# Shaping a nanobody against the sulfur carrier protein ThiS

A lone lysine supplies the only positively charged side chain in this site on ThiS, a sulfur carrier protein from Actinomycetes. Nearby lie a short helix, strands and loops rich in small and aliphatic residues, and one aspartate.

Target sequence: MTVSSASGSPAAGSPVPIGVTVNGTDHEFADSLTVRELLERLELPCQGVALAVDGAVFPKSRWDEPVGRGWQIDVLTAVQGG

Starting nanobody: EVQLQASGGGLVQAGGSLRLSCAASGSISRIYIAAWYRQSPGKERELVAKSHNGKTYYADSVKGRFTISNDAAKNTVDLQMNSLKPEDTAVYYCNALYLYYDGGDLDAGTVWGQGTQVTVSS

The two are predicted to dock like this:
Amino acid sequence: MTVSSASGSPAAGSPVPIGVTVNGTDHEFADSLTVRELLERLELPCQGVALAVDGAVFPKSRWDEPVGRGWQIDVLTAVQGG
Amino acid sequence: EVQLQASGGGLVQAGGSLRLSCAASGSISRIYIAAWYRQSPGKERELVAKSHNGKTYYADSVKGRFTISNDAAKNTVDLQMNSLKPEDTAVYYCNALYLYYDGGDLDAGTVWGQGTQVTVSS
């Protein structure tokens, strides 16, 4: 219900938030976003980085797809400690 | 084109031990997630052990008997199987998520090894 159009119960009419983990840390977003936009919002580089989602590769060709609810995202770099 | 080659399977009597090894070939920077699965006839493939960036997971049916490890030079993932039981009889498959360079940028891939048969006789 909402709105301004509307709304009596703004919480009931609000967009469903998208919750994910990134490298073990919880993040929540009010609106749908792509994987590339997620990286930008977290100020992570788009070069030198690979992604896994729920333990499976998420290739760069899919980075313009929307982020899914409950994804466990690993942001991977080749340099580990060095 | 990375490939995993699984080896070390065979026939062993109950109570015995086997060590499975899974070697990656091809140009990779490192393995980030490694896992062993097994499949008995008529059943779905089940996760047996997983190593995820230094953390390990084991199925309840193998805890205390099986140990997953990555070699330090590393393009291998091993599964040490001790105190084997007839119910451990299955085809064992390794799976890895690996990092590699493509055109100077970092990317990731996954790959399954060919199965290796483990048969535990009573």

All structures and binding effects described here are computed, and none has been measured. Numbering is sequential along each chain rather than following an antibody scheme.

Initially, the nanobody's CDR1 and CDR2 reach target Gly55, Asp74, Leu76 and Thr77, while CDR3 spreads from target Gly48 to Lys60 and Ala78. Every substitution is in the nanobody, and each mutant is compared with the working design, meaning the best so far.

## 1. Gly109Pro

Gly109Pro makes predicted affinity much lower. This CDR3 glycine only grazes target Val57, and the mutant cannot be placed reliably on ThiS. Proline may force a backbone shape that the loop cannot accommodate.

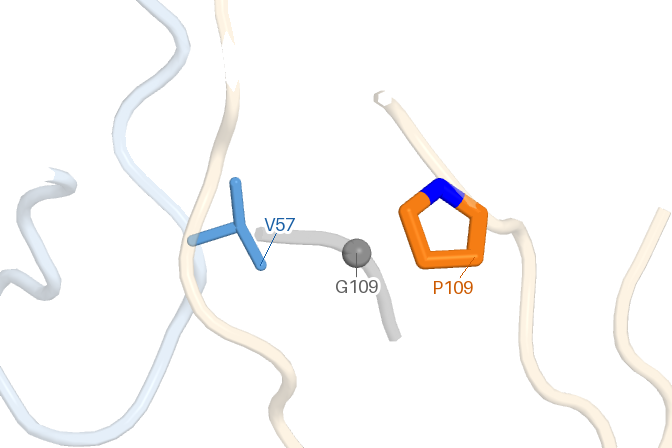
Gly109Pro overlaid on the earlier pose beside target Val57, with the old side chain gray, the new one orange and target residues blue, as in all close-ups. The close-ups each come from a single predicted structure, whose polar contacts are dashed; the text goes by what most predictions agree on, which may be fewer bonds.

## 2. Asp105Trp + Asp107Glu

With Asp105Trp + Asp107Glu in CDR3, predicted affinity is higher. Asp105 gives up a salt bridge to target Lys60 and a hydrogen bond to the backbone of target Gly48; the tryptophan instead lies against Gln47 and Lys60. Asp107 only brushes target Ala50, whereas the longer glutamate rests against Lys60.

A broad ring can cover the hydrocarbon portions of these target side chains while glutamate keeps a negative charge nearby. Either change could be responsible, and both enter the working design.

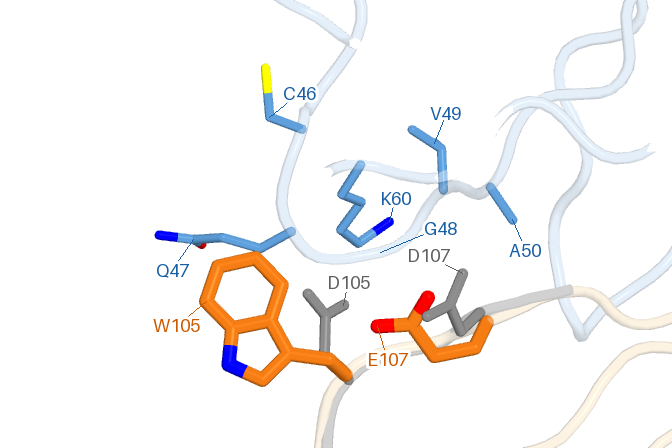
Asp105Trp + Asp107Glu with target Cys46 through Ala50 and Lys60.

## 3. Leu106Pro + Ala108Leu

Leu106Pro + Ala108Leu gives much lower predicted affinity, with no dependable model of the complex. In the working design, CDR3 Leu106 nestles against target Gly48, Val49, Thr77 and Ala78 and hydrogen-bonds to Lys60 through its backbone, while Ala108 meets target Val57. Proline removes both leucine's reach and its backbone NH, but this pair alone cannot assign blame.

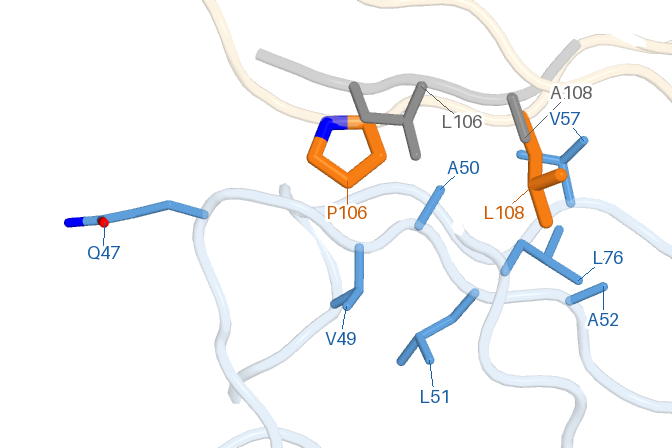
Leu106Pro + Ala108Leu overlaid on the earlier pose, near target Val49, Ala50, Val57 and Leu76.

## 4. Ala108Leu

Predicted affinity is higher for Ala108Leu alone. Where alanine reaches only target Val57, leucine also meets Ala52 and Leu76, apparently filling spare room on a hydrophobic patch. In CDR1, Arg30 gains a hydrogen bond to the backbone of target Ala78, and Tyr32 gains contact with target Ala52.

Leu108 is carried forward. The result also points to proline as the problem in mutant 3.

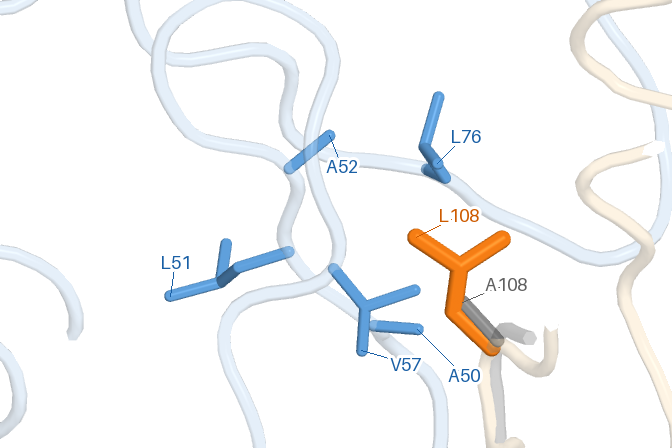
Ala108Leu beside target Ala52, Val57 and Leu76.

## 5. Leu106Phe

Leu106Phe leaves predicted affinity much lower, and the binding arrangement becomes uncertain. Besides its side-chain packing, the nanobody's Leu106 now makes backbone hydrogen bonds to target Gln47 and Lys60. Phenylalanine is also hydrophobic, but its larger, flat ring probably fits poorly between the target segments around Val49 and Thr77.

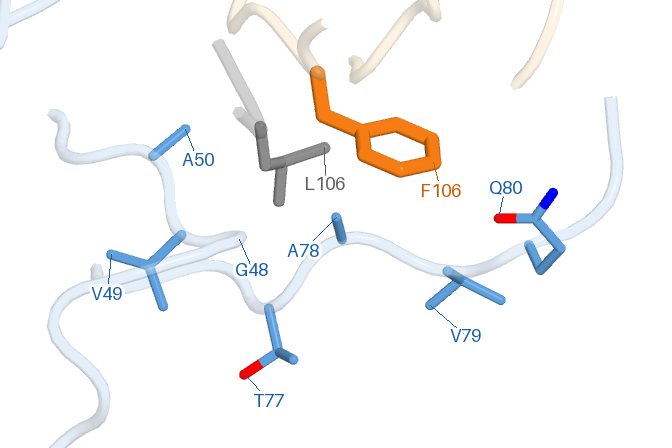
Leu106Phe among target Gly48 through Ala50 and Thr77 through Gln80.

## 6. Leu106Ile + Leu108Ile

For Leu106Ile + Leu108Ile, predicted affinity is much lower, and no convincing complex emerges. These leucines cover the target's Val49/Ala78 and Ala52/Val57/Leu76 patches, respectively. Isoleucine has the same volume but branches closer to the backbone, suggesting that shape matters at one or both positions.

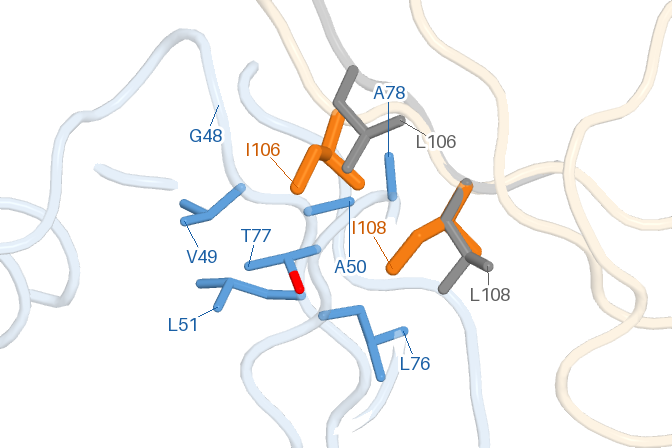
Leu106Ile + Leu108Ile overlaid on the earlier pose, near target Val49, Ala50, Leu76 and Ala78.

## 7. Leu97Thr + Trp105Thr

Leu97Thr + Trp105Thr, both in CDR3, yields lower predicted affinity. Leu97 sits against target Ala56 and Val57, but threonine only skims Val57. Trp105 covers target Cys46, Gln47 and Lys60, while its replacement makes no lasting contact.

Nanobody Gly104 and Leu106 also lose their hydrogen bonds to target Gln47, and Glu107 leaves Lys60. New contacts with target Ala50 and Ala78 seem not to compensate for the two smaller side chains.

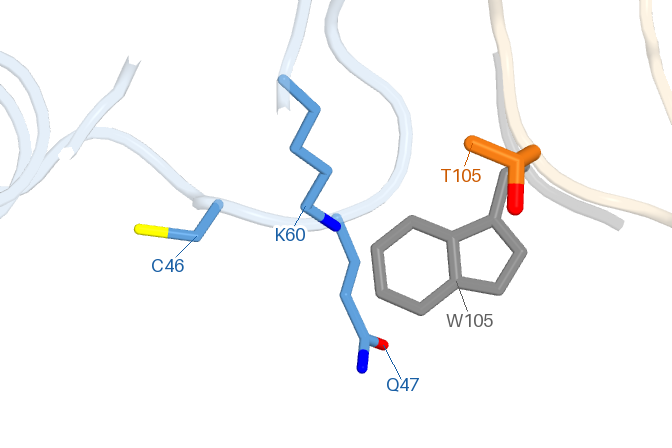
The Trp105Thr substitution beside target Cys46, Gln47 and Lys60.

## 8. Gly104Ala

Gly104Ala leaves predicted affinity essentially unchanged. The CDR3 glycine's backbone hydrogen bond to target Gln47 gives way to a faint touch, so that bond appears dispensable on its own. The working design keeps glycine.

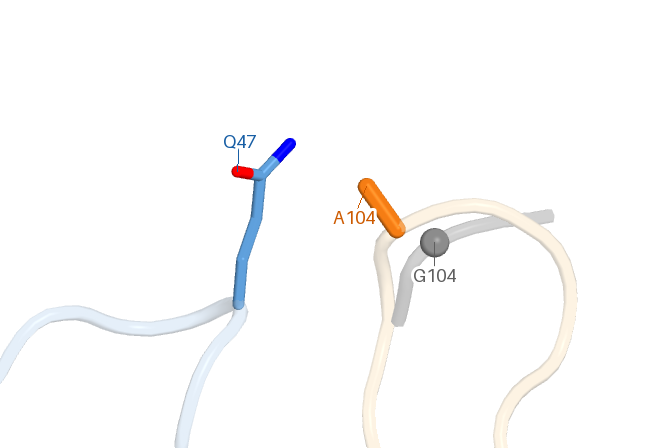
Gly104Ala next to target Gln47.

## 9. Leu106Val

Shortening the side chain with Leu106Val makes predicted affinity much lower. The mutant has no trustworthy docking position. Valine may fail to bridge target Val49 and Ala78 as leucine does; together with the phenylalanine result, this suggests a close requirement for size and shape.

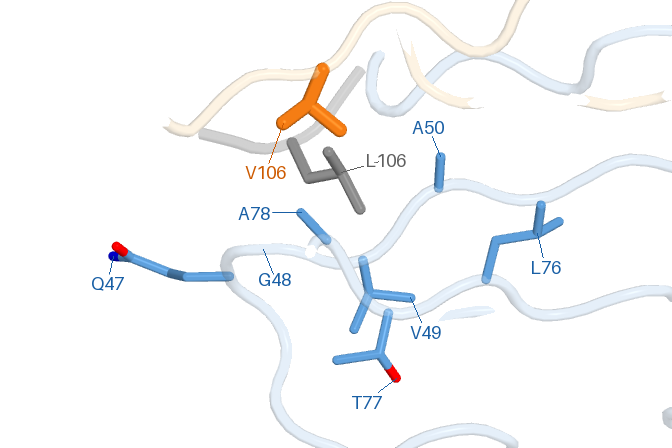
Leu106Val among target Gln47 through Ala50 and Leu76 through Ala78.

## 10. Glu107Leu

Predicted affinity is much lower after Glu107Leu, and the complex cannot be modelled with confidence. Glutamate lies against target Lys60. Leucine could offer similar hydrocarbon contact but cannot complement the charge, which plausibly explains the loss.

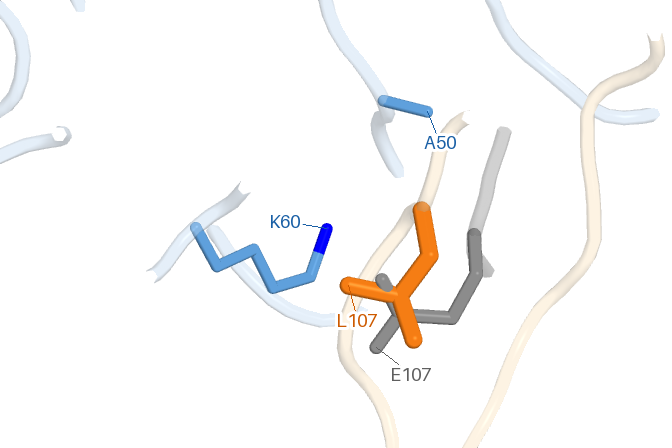
Glu107Leu overlaid on the earlier pose, near target Ala50 and Lys60.

## 11. Leu99Met

Leu99Met also brings much lower predicted affinity, without a reliable bound structure. CDR3 Leu99 leans on target Leu76. Flexible, unbranched methionine may fit less snugly, although this contact hardly explains so large an effect.

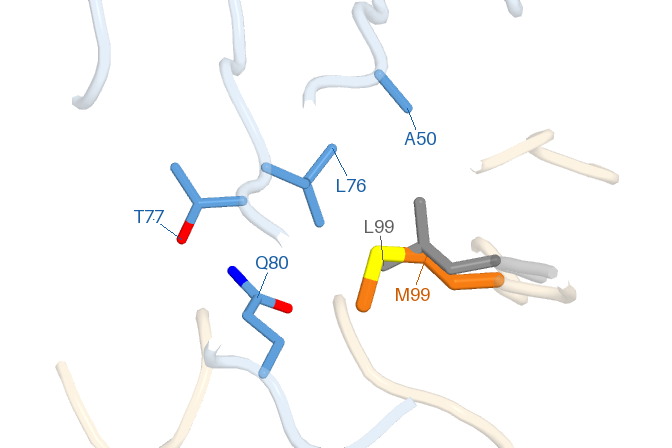
Leu99Met near target Ala50, Leu76, Thr77 and Gln80.

## 12. Ser29Tyr

In CDR1, Ser29Tyr results in much lower predicted affinity. Serine scarcely reaches target Ala78, whereas tyrosine rests on it and hydrogen-bonds to the backbone of target Val79. Nanobody Leu106 also gains target Ala50.

However, the neighboring Arg30 loses its hydrogen bond to target Ala78 and its contact with Gln80, and nanobody Tyr101 leaves Ala78. The bulky ring seems to win its contacts by displacing more useful ones.

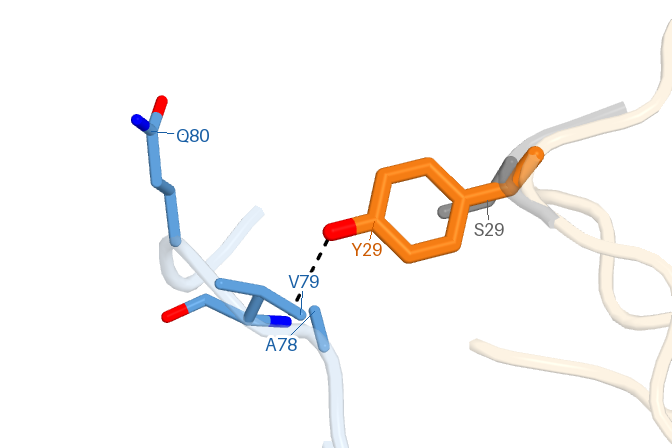
Ser29Tyr beside target Ala78, Val79 and Gln80.

## 13. Trp105Leu + Gly109Thr

Trp105Leu + Gly109Thr gives much lower predicted affinity. Leucine keeps none of tryptophan's steady contacts with target Cys46, Gln47 and Lys60, and threonine, like glycine, merely grazes target Val57. Nanobody Arg30 loses its hold on target Ala78 and Gln80, and Gly104 loses its bond to Gln47. Removing the ring is a likely cause, but the threonine may contribute.

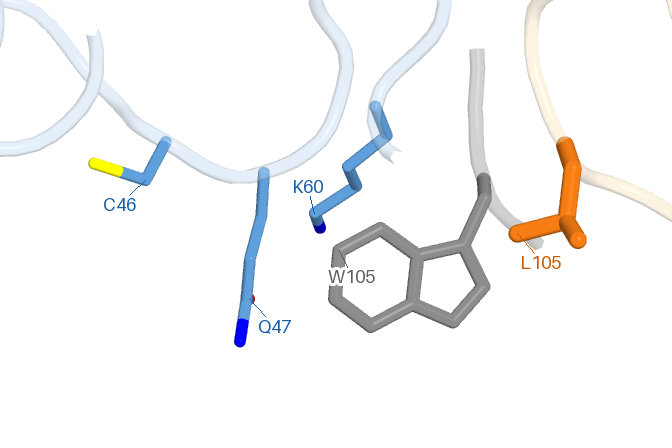
The Trp105Leu substitution near target Cys46, Gln47 and Lys60.

## 14. Ser29Ile + Gly109Asp

Predicted affinity is higher with Ser29Ile + Gly109Asp. Isoleucine turns serine's marginal touch on target Ala78 into real packing and, unlike tyrosine, preserves the contacts of nanobody Arg30. Nanobody Tyr101 leaves Ala78, while Leu106 gains target Ala50.

Asp109 remains barely within reach of target Val57, so its contacts reveal no benefit. The compact hydrophobic residue at 29 is the easier explanation, but neither substitution is tested alone. Both join the working design.

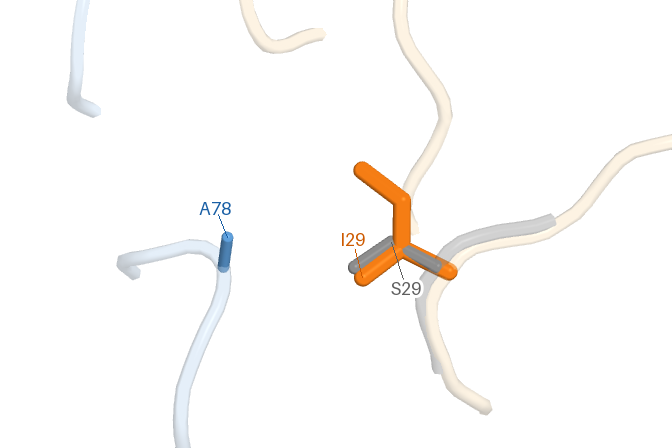
The Ser29Ile substitution against target Ala78.

## 15. Ile29Lys + Leu97Asp

With Ile29Lys + Leu97Asp, predicted affinity is much lower. Lysine still contacts target Ala78 and nanobody Tyr101 returns there, but Arg30 loses its hydrogen bond to that residue. Asp97 trades leucine's packing against target Ala56 and Val57 for glancing contact with Gly55 and Val57. A charge probably suits this nonpolar patch poorly, though either substitution could hurt.

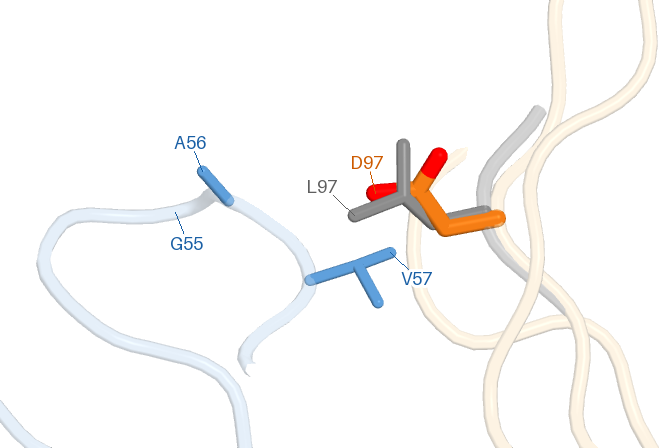
The Leu97Asp substitution beside target Gly55, Ala56 and Val57.

## 16. Leu97Ile + Leu106Phe

Leu97Ile + Leu106Phe produces much lower predicted affinity. Ile97 gives up firm contact with target Ala56 and Val57, only brushing Gly55 and Val57. Phe106 retains most of leucine's contacts but loses target Ala50 and the backbone bond to Gln47.

Nanobody Leu108 picks up Ala50, while Ile29 leaves target Ala78 and Glu107 leaves Lys60. Phenylalanine was already damaging alone, so the cost of Ile97 remains unclear.

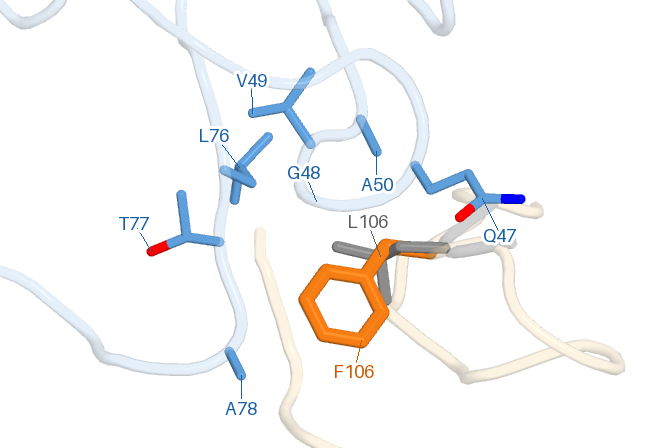
The Leu106Phe substitution among target Gln47 through Ala50 and Leu76 through Ala78.

## What the predictions favor

The best design is mutant 14, which carries Ser29Ile + Asp105Trp + Asp107Glu + Ala108Leu + Gly109Asp. Its predicted affinity is much higher than the starting nanobody's, and its interface is modelled with confidence.

Final sequence: EVQLQASGGGLVQAGGSLRLSCAASGSIIRIYIAAWYRQSPGKERELVAKSHNGKTYYADSVKGRFTISNDAAKNTVDLQMNSLKPEDTAVYYCNALYLYYDGGWLELDTVWGQGTQVTVSS

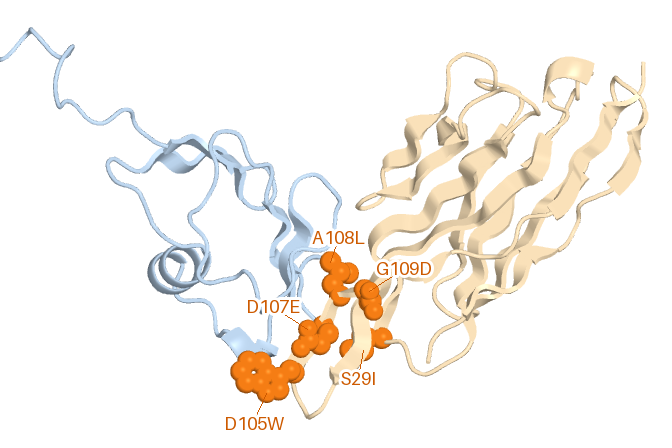
The whole final complex, with ThiS pale blue, the nanobody pale orange and side chains that differ from the start as orange spheres.

The predictions favor a CDR3 built around leucines. Leu106 bridges the target's Val49 and Ala78 regions, Leu108 covers Ala52, Val57 and Leu76, and Leu97 and Leu99 meet Ala56/Val57 and Leu76, respectively. Beside them, the models prefer a large aromatic at 105 over target Cys46, Gln47 and Lys60, and glutamate at 107, which forms a salt bridge with Lys60 in the final complex.

Outside CDR3, a compact hydrophobic residue at 29 appears to suit target Ala78, provided Arg30 keeps its hydrogen bonds to the Thr77 and Ala78 backbone. Nanobody Tyr32, His52 and Asn53 hydrogen-bond to target Asp74, although no mutant tests them.

The predictions argue against proline at 106 or 109, tyrosine at 29 and leucine at 107. Every mutant that shrinks Trp105 or replaces one of the four leucines also fares worse, though many carry a second substitution. On this surface, even another hydrophobic side chain is a risky stand-in for a leucine that fits.